Mutating a minibinder against ClpS

The target is the Clp protease protein ClpS from an unclassified member of the Flavobacteriaceae.

Target sequence: MVIRSLYKKIDFSTNPKVNPEDERQPIVKTERKHELILFNDEVNTFDYVTKTLMAVCDHTFIQAQQCTYIVHFSGKCVVKTGSISDLESRCIRLLDAGLTAEIV

Starting binder sequence: SNNVDVEAIQEAAYPIFSAYMNGEPMDLDESIRELRALIAELEAAPEQTQEVRDNIEYVKWILRILKEEKAKREAQ

Predicted starting complex, target first:
């Protein structure tokens, strides 16, 4: 017999590694956080993409280099998270700079 | 006071990394020596602030990338 029911009732066992299994949160009432994603392209130089991320996404010089590296070798990188209204303006600026980006 | 000039460190490391990322010919042994010297300068800083530590990790990250490239070339 397999116990698949989830119990959160009372656990009388003194197990320090308490359990829970799972995890289905029933109600979440927060605003959805969106992600601005930059995609690789073969047109723009490493320096241009790095400097554009600093200007558009407020990256530090180190952060921008690391994101640009990830985009180059992994194909894409989340470069900013936030509200849709903030990310829409940043996405438009990336597109105007000749980069490939989208919000999810 | 001038603990260590982290911006100067970044300006020295960045051209090395940029050349690698752009596929420019480069002397990997010389570049690795230069990155190690930058790390030594940061490690010698009188105050090991979080900013200094962050820059150590940045230069070490580049160093790892170049050491992996060197190993790749030696295996070919």
């Amino acid at each position: 017999m397999v116990i698949r029911s989830l119990y959160k009732k009372i656990d009388f066992s003194t197990n320090p590694k308490v359990n829970p299994e799972d995890e289905r949160q029933p109600i979440v009432k927060t605003e959805r956080k969106h992600e601005l994603i930059l995609f690789n392209d073969e047109v723009n130089t490493f320096d241009y993409v790095t400097k554009t991320l600093m200007a558009v996404c407020d990256h530090t010089f180190i952060q921008a280099q690391q994101c640009t590296y990830i985009v180059h070798f992994s194909g894409k990188c989340v470069v900013k998270t936030g509200s849709i209204s903030d990310l829409e303006s940043r996405c438009i600026r990336l597109l105007d700079a000749g980069l490939t980006a989208e919000i999810v | 006071s001038n603990n260590v000039d982290v911006e100067a460190i970044q300006e020295a490391a960045y051209p090395i990394f940029s050349a690698y990322m752009n596929g420019e010919p480069m002397d990997l042994d010389e570049s690795i020596r230069e990155l190690r010297a930058l790390i030594a300068e940061l490690e010698a800083a009188p105050e090991q602030t979080q900013e200094v530590r962050d820059n150590i990790e940045y230069v070490k990250w580049i160093l790892r990338i170049l050491k992996e490239e060197k190993a790749k070339r030696e295996a070919q």

All structures and effects on binding described here are computed, not measured.

The first mutant changes the binder's Y to R at position 14, and is predicted to bind far more weakly than the starting design, which remains the incumbent. Y14, in the binder's first helix, lies against target F46, F61 and Q65 and hydrogen bonds to target D47. With arginine, the model cannot place the binder reliably. Arginine could in principle pair with D47, but a flexible, charged chain is probably a poor substitute for a ring among phenylalanines.

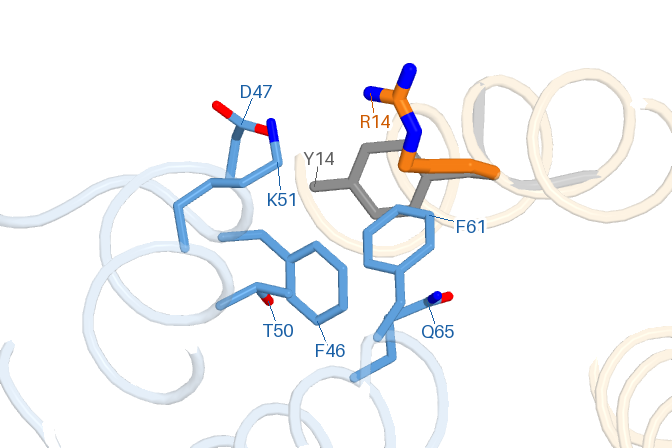
Y to R at position 14, overlaid on the earlier pose near target F46, D47, F61 and Q65, with the old side chain gray, the new one orange and target residues blue. In every panel, a dashed line is a polar contact in that particular model; the description keeps to bonds found in a majority of the models.

The next mutant combines Q to M at position 10, Y to G at position 14 and Y to E at position 20. In the model, this appears to impair binding severely, and the incumbent stays. Along the first helix, binder Q10 rests on target F61 and I62, while binder Y20 only grazes target F73. No dependable complex emerges. Glycine removes the side chain at 14 and tends to destabilize helices, making it a likely culprit, although the mutations cannot be separated here.

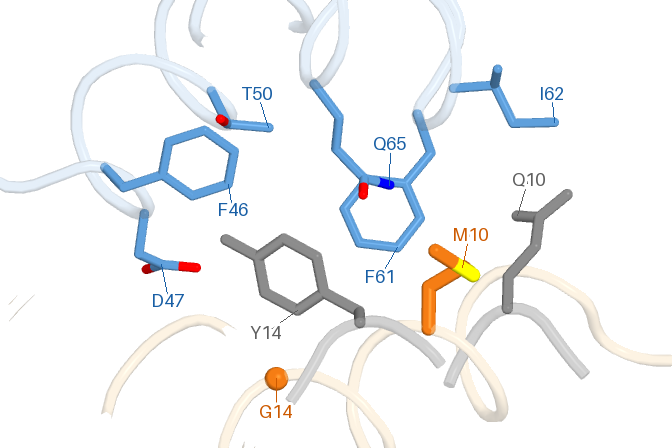
Y to G at position 14 and Q to M at position 10, overlaid on the earlier pose near target F46, D47, F61 and I62.

With Y to I at position 14, predicted affinity decreases sharply, and the mutation is discarded. The binder again has no well-defined position on the target. Isoleucine is hydrophobic, but it is shorter than tyrosine and cannot hydrogen bond to target D47, which suggests that a nonpolar side chain alone is not enough.

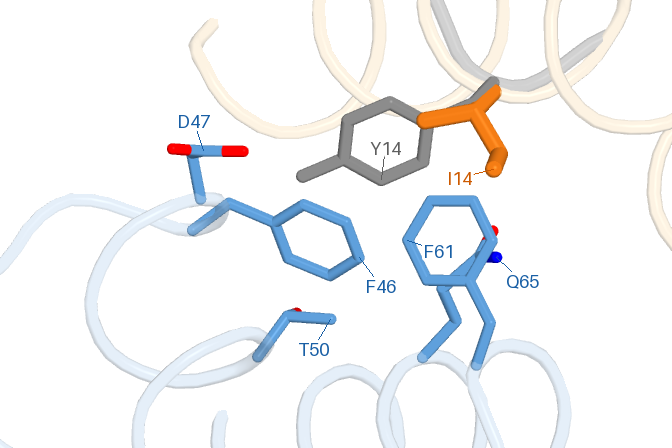
Y to I at position 14, overlaid on the earlier pose near target F46, D47, F61 and Q65.

Against this target, Y to W at position 14 makes for a much worse predicted binder than the incumbent. Tryptophan preserves the contacts with target F46, F61 and Q65 and the hydrogen bond to D47, and adds packing against D47 and T50. Meanwhile, binder Q10 loses its contact with target I62. These changes do not readily explain so large a drop, though the bigger ring may disturb the fit of its neighbours. Tyrosine is retained.

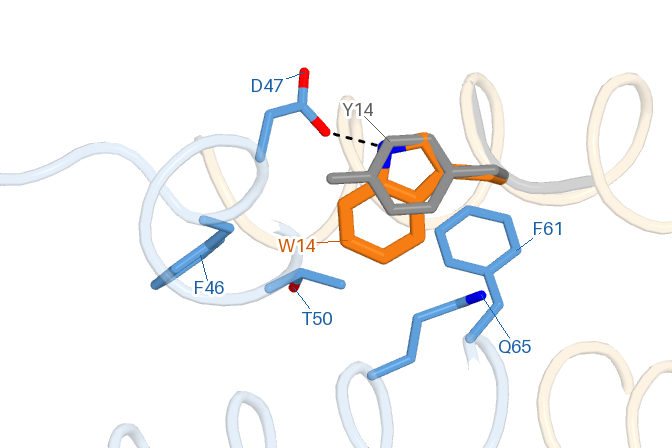
Y to W at position 14, with the old binder overlaid on the new pose near target F46, D47, T50, F61 and Q65.

Under Y to T at position 14, F to H at position 17 and M to S at position 21, interaction with the target is expected to be strongly disfavoured. In the incumbent, binder F17 lies against target F46 and Y69, and binder M21 nestles among target F46, Y69, H72 and F73. The mutant gives no trustworthy arrangement and is dropped. Smaller, more polar side chains on successive turns of the first helix probably strip away the surface that covers the target's aromatic rings.

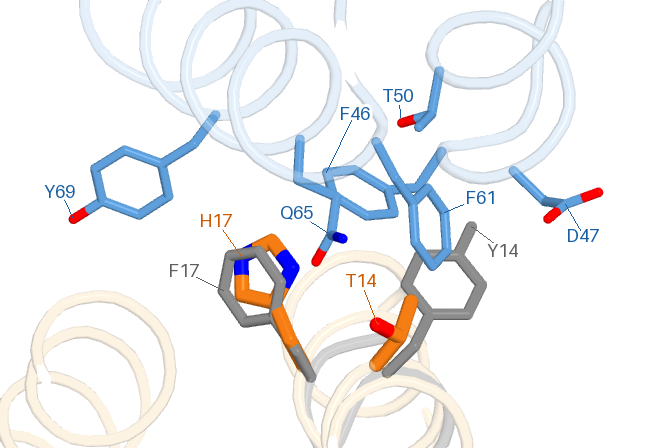
Y to T at position 14 and F to H at position 17, overlaid on the earlier pose near target F46, F61, Q65 and Y69.

For F to H at position 17 alone, the model expects binding to fall steeply, so the incumbent holds. The contacts of binder F17 with target F46 and Y69 give way to an uncertain placement of the whole binder. Histidine keeps a flat ring, but burying its nitrogens without hydrogen-bond partners is costly. The likely requirement at this position is a nonpolar side chain.

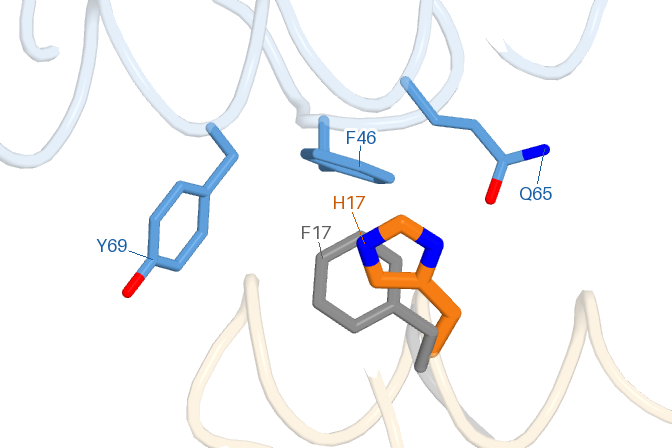
F to H at position 17, overlaid on the earlier pose near target F46, Q65 and Y69.

The mutant with M to V at position 21, N to T at position 22 and I to W at position 65 is predicted to be a far weaker binder than the incumbent. Besides M21, it replaces binder N22, which brushes target F46, and binder I65, which touches target Y69 from the third helix. The model settles on no reliable complex, and the set is discarded. Valine may lack the reach of methionine, valine and threonine both suit helices poorly, and tryptophan may crowd Y69, but none of these effects is isolated.

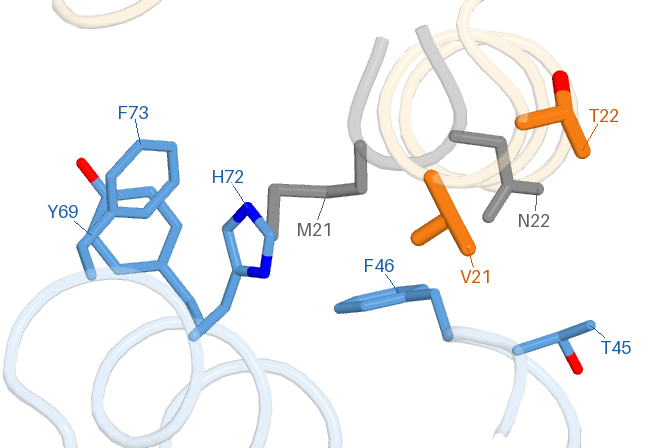
M to V at position 21 and N to T at position 22, overlaid on the earlier pose near target T45, F46, Y69, H72 and F73.

S to M at position 18 appears to have little or no effect on predicted binding. Binder S18, in the first helix, only skims target F46. Methionine packs against that ring, but binder Y14 loses its own contact with it. One contact seems to be traded for another, and the incumbent keeps its serine.

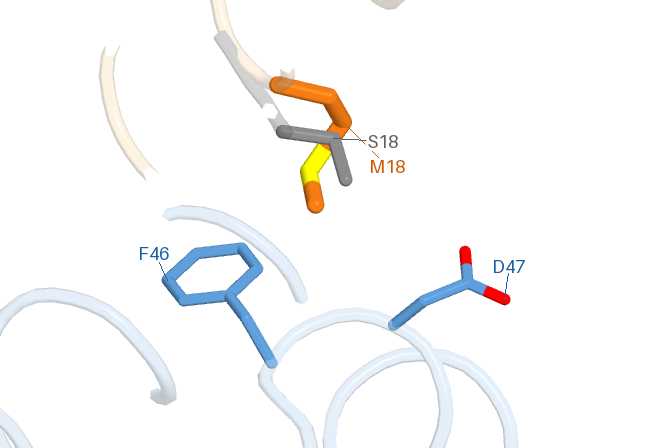
S to M at position 18, beside target F46 and D47.

With E to R at position 11, A to S at position 13 and Y to W at position 14, modelled affinity decreases greatly, and none is kept. Neither E11 nor A13 of the binder touches the target consistently, and the mutant cannot be placed with confidence. Tryptophan at 14 carries a large predicted penalty by itself, so this result says little about the other two mutations.

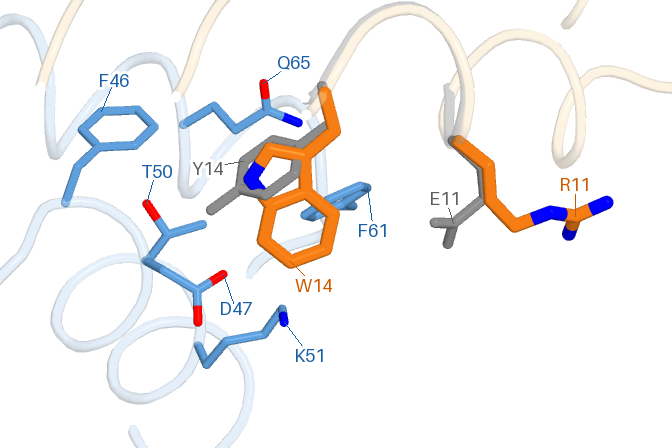
Y to W at position 14 and E to R at position 11, overlaid on the earlier pose near target F46, D47, K51 and F61.

Y to F at position 20 makes for a better predicted binder, and this mutant becomes the incumbent. Binder Y20 has only a glancing contact with target F73, and phenylalanine, which lacks the hydroxyl, has no persistent target contact at all. The contacts therefore do not explain the gain. An indirect effect on the binder's own packing is possible.

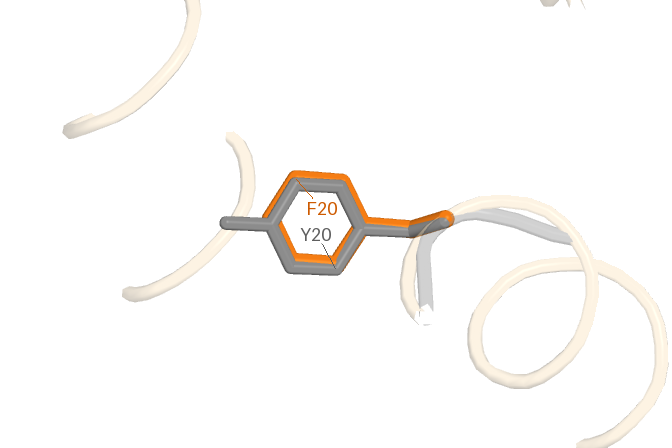
Y to F at position 20, with the old binder overlaid on the new pose and no target residue near enough to draw.

Under E to L at position 57, interaction with the target is predicted to be essentially unaffected. This position is in the binder's third helix, and neither side chain engages the target steadily. The added hydrophobic surface seems to find no partner, and the incumbent, carrying F20, stands.

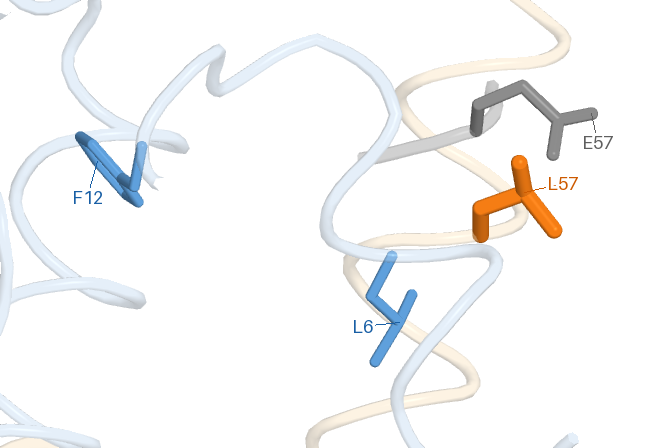
E to L at position 57, with target L6 and F12.

For E to S at position 24, the model expects binding to hold at about the incumbent's level. The residue sits in a binder loop and makes no lasting target contact in either form. Binder Y14 loses some packing against target D47, at no evident cost. The mutation is not carried forward.

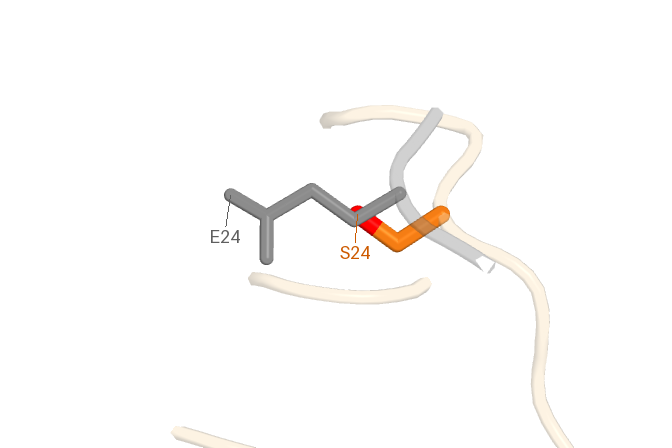
E to S at position 24, with no target residue near enough to draw.

The mutant with D to W at position 54 is predicted to bind much more weakly than the incumbent and is set aside. Binder D54, in the third helix, has no regular contact with the target, yet its replacement leaves the complex poorly defined. The contacts offer no explanation. A bulky ring might obstruct the target's approach or unsettle the binder's fold.

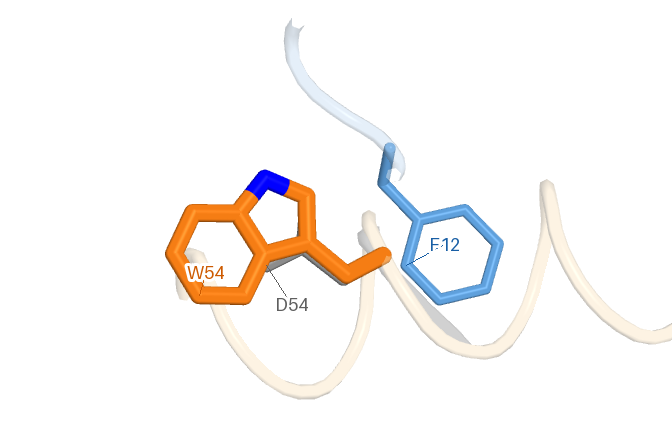
D to W at position 54, overlaid on the earlier pose near target F12.

Y to E at position 58 appears to impair modelled binding greatly, so the incumbent stays. From the third helix, binder Y58 lies against target I62 and Q65 and hydrogen bonds to the latter. With glutamate, no convincing binding arrangement is found. Glutamate can accept hydrogen bonds, but it probably cannot replace the ring's broad contact, and its charge would be poorly accommodated beside isoleucine.

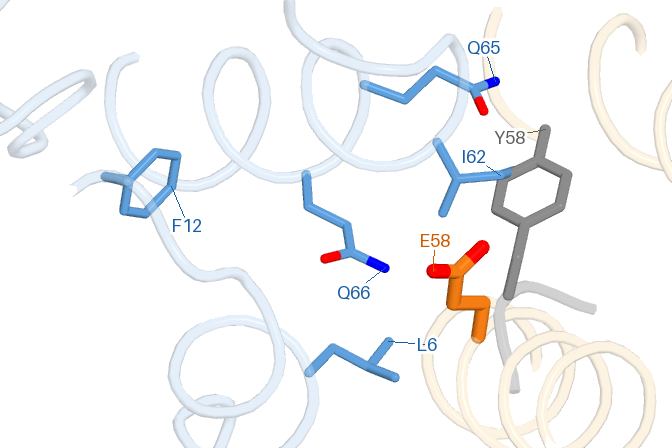
Y to E at position 58, near target I62, Q65 and Q66.

With W to F at position 61, predicted affinity decreases, though less drastically, and tryptophan is retained. Binder W61, also in the third helix, rests on target Q66 and Y69. Phenylalanine keeps those partners and adds target L6, while binder F17 gains a contact with target Q65. The new contacts do not account for the decline, but the smaller ring may cover Q66 and Y69 less fully.

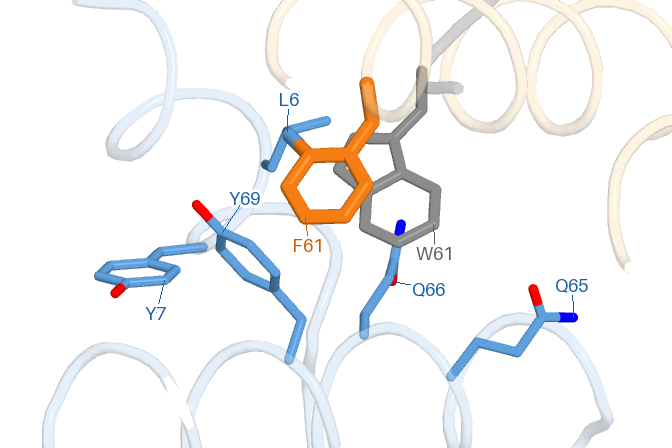
W to F at position 61, near target L6, Q66 and Y69.

S to D at position 18 makes for a far worse binder in the prediction, and is discarded. In the incumbent, binder S18 lightly touches target F46 and D47. Aspartate puts a negative charge next to that of D47, and the binder shifts. Its Y14 and F17 both lose target F46, and its Q10 loses target I62, although F17 picks up target Q65. Since neutral methionine is tolerated here, charge repulsion is the likely cause.

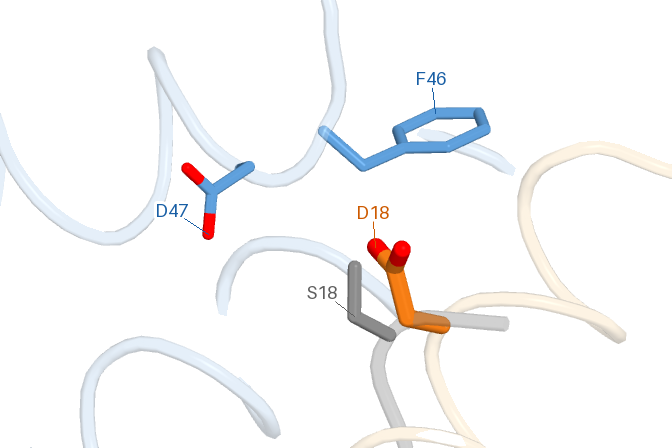
S to D at position 18, beside target F46 and D47.

Under F to L at position 17, S to K at position 18 and N to H at position 22, interaction with the target is predicted to be favoured, and this mutant becomes the incumbent. Binder L17 stays on target F46 and exchanges Y69 for Q65, consistent with position 17 needing a nonpolar group but not necessarily a ring. Binder K18 lies against target D47, bringing a complementary charge. In the previous incumbent, N22 hydrogen bonds to the backbone of target F46, whereas H22 bonds to the backbone of both F46 and D47 and also packs against F46. Elsewhere, binder W61 gains target Q65, and binder Y14 loses packing against D47 but keeps its hydrogen bond. Each mutation is chemically plausible, but the gain can be credited only to the set.

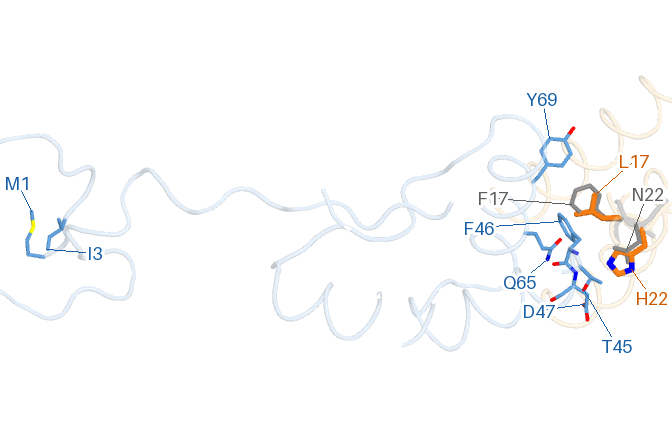
N to H at position 22 and F to L at position 17, near target T45, F46, D47, Q65 and Y69.

This mutant is the best design overall. It carries L17, K18, F20 and H22, has a confidently modelled interface, and is predicted to bind far better than the starting design.

Final binder sequence: SNNVDVEAIQEAAYPILKAFMHGEPMDLDESIRELRALIAELEAAPEQTQEVRDNIEYVKWILRILKEEKAKREAQ

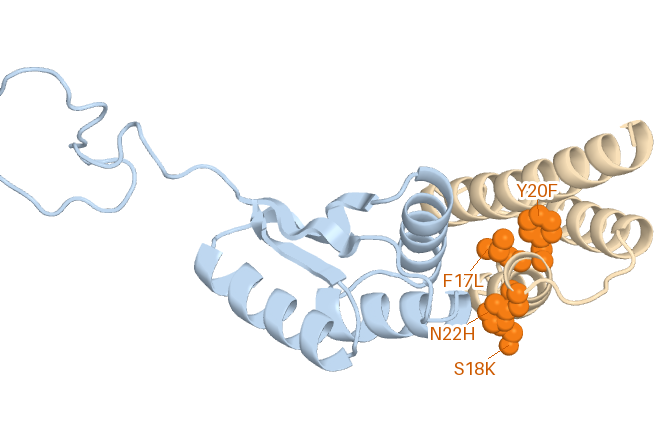
The whole final complex, with the target pale blue, the binder pale orange and side chains that differ from the start as orange spheres.

The predictions favour a binder that covers the target's F46, F61, I62 and Y69 with well-fitted hydrophobic side chains while supplying polar partners for D47 and Q65. On the binder's first helix, they favour tyrosine at 14, whose ring and hydroxyl serve both purposes, and a nonpolar residue at 17. Lysine at 18 and histidine at 22, in combination with leucine at 17, suit the area around target D47 and the adjoining backbone. Phenylalanine is preferred to tyrosine at 20, for reasons that remain unclear. On the third helix, the predictions favour tyrosine at 58 against target I62 and Q65, and tryptophan at 61 against target Q65, Q66 and Y69. Binder Q10, M21 and I65 complete the modelled interface, although none is tested alone.

The changes to avoid, by the same predictions, are replacing the binder's Y14, even with a larger aromatic residue, putting a polar ring at 17, placing a negative charge at 18 or 58, shrinking the ring at 61 and introducing tryptophan at 54.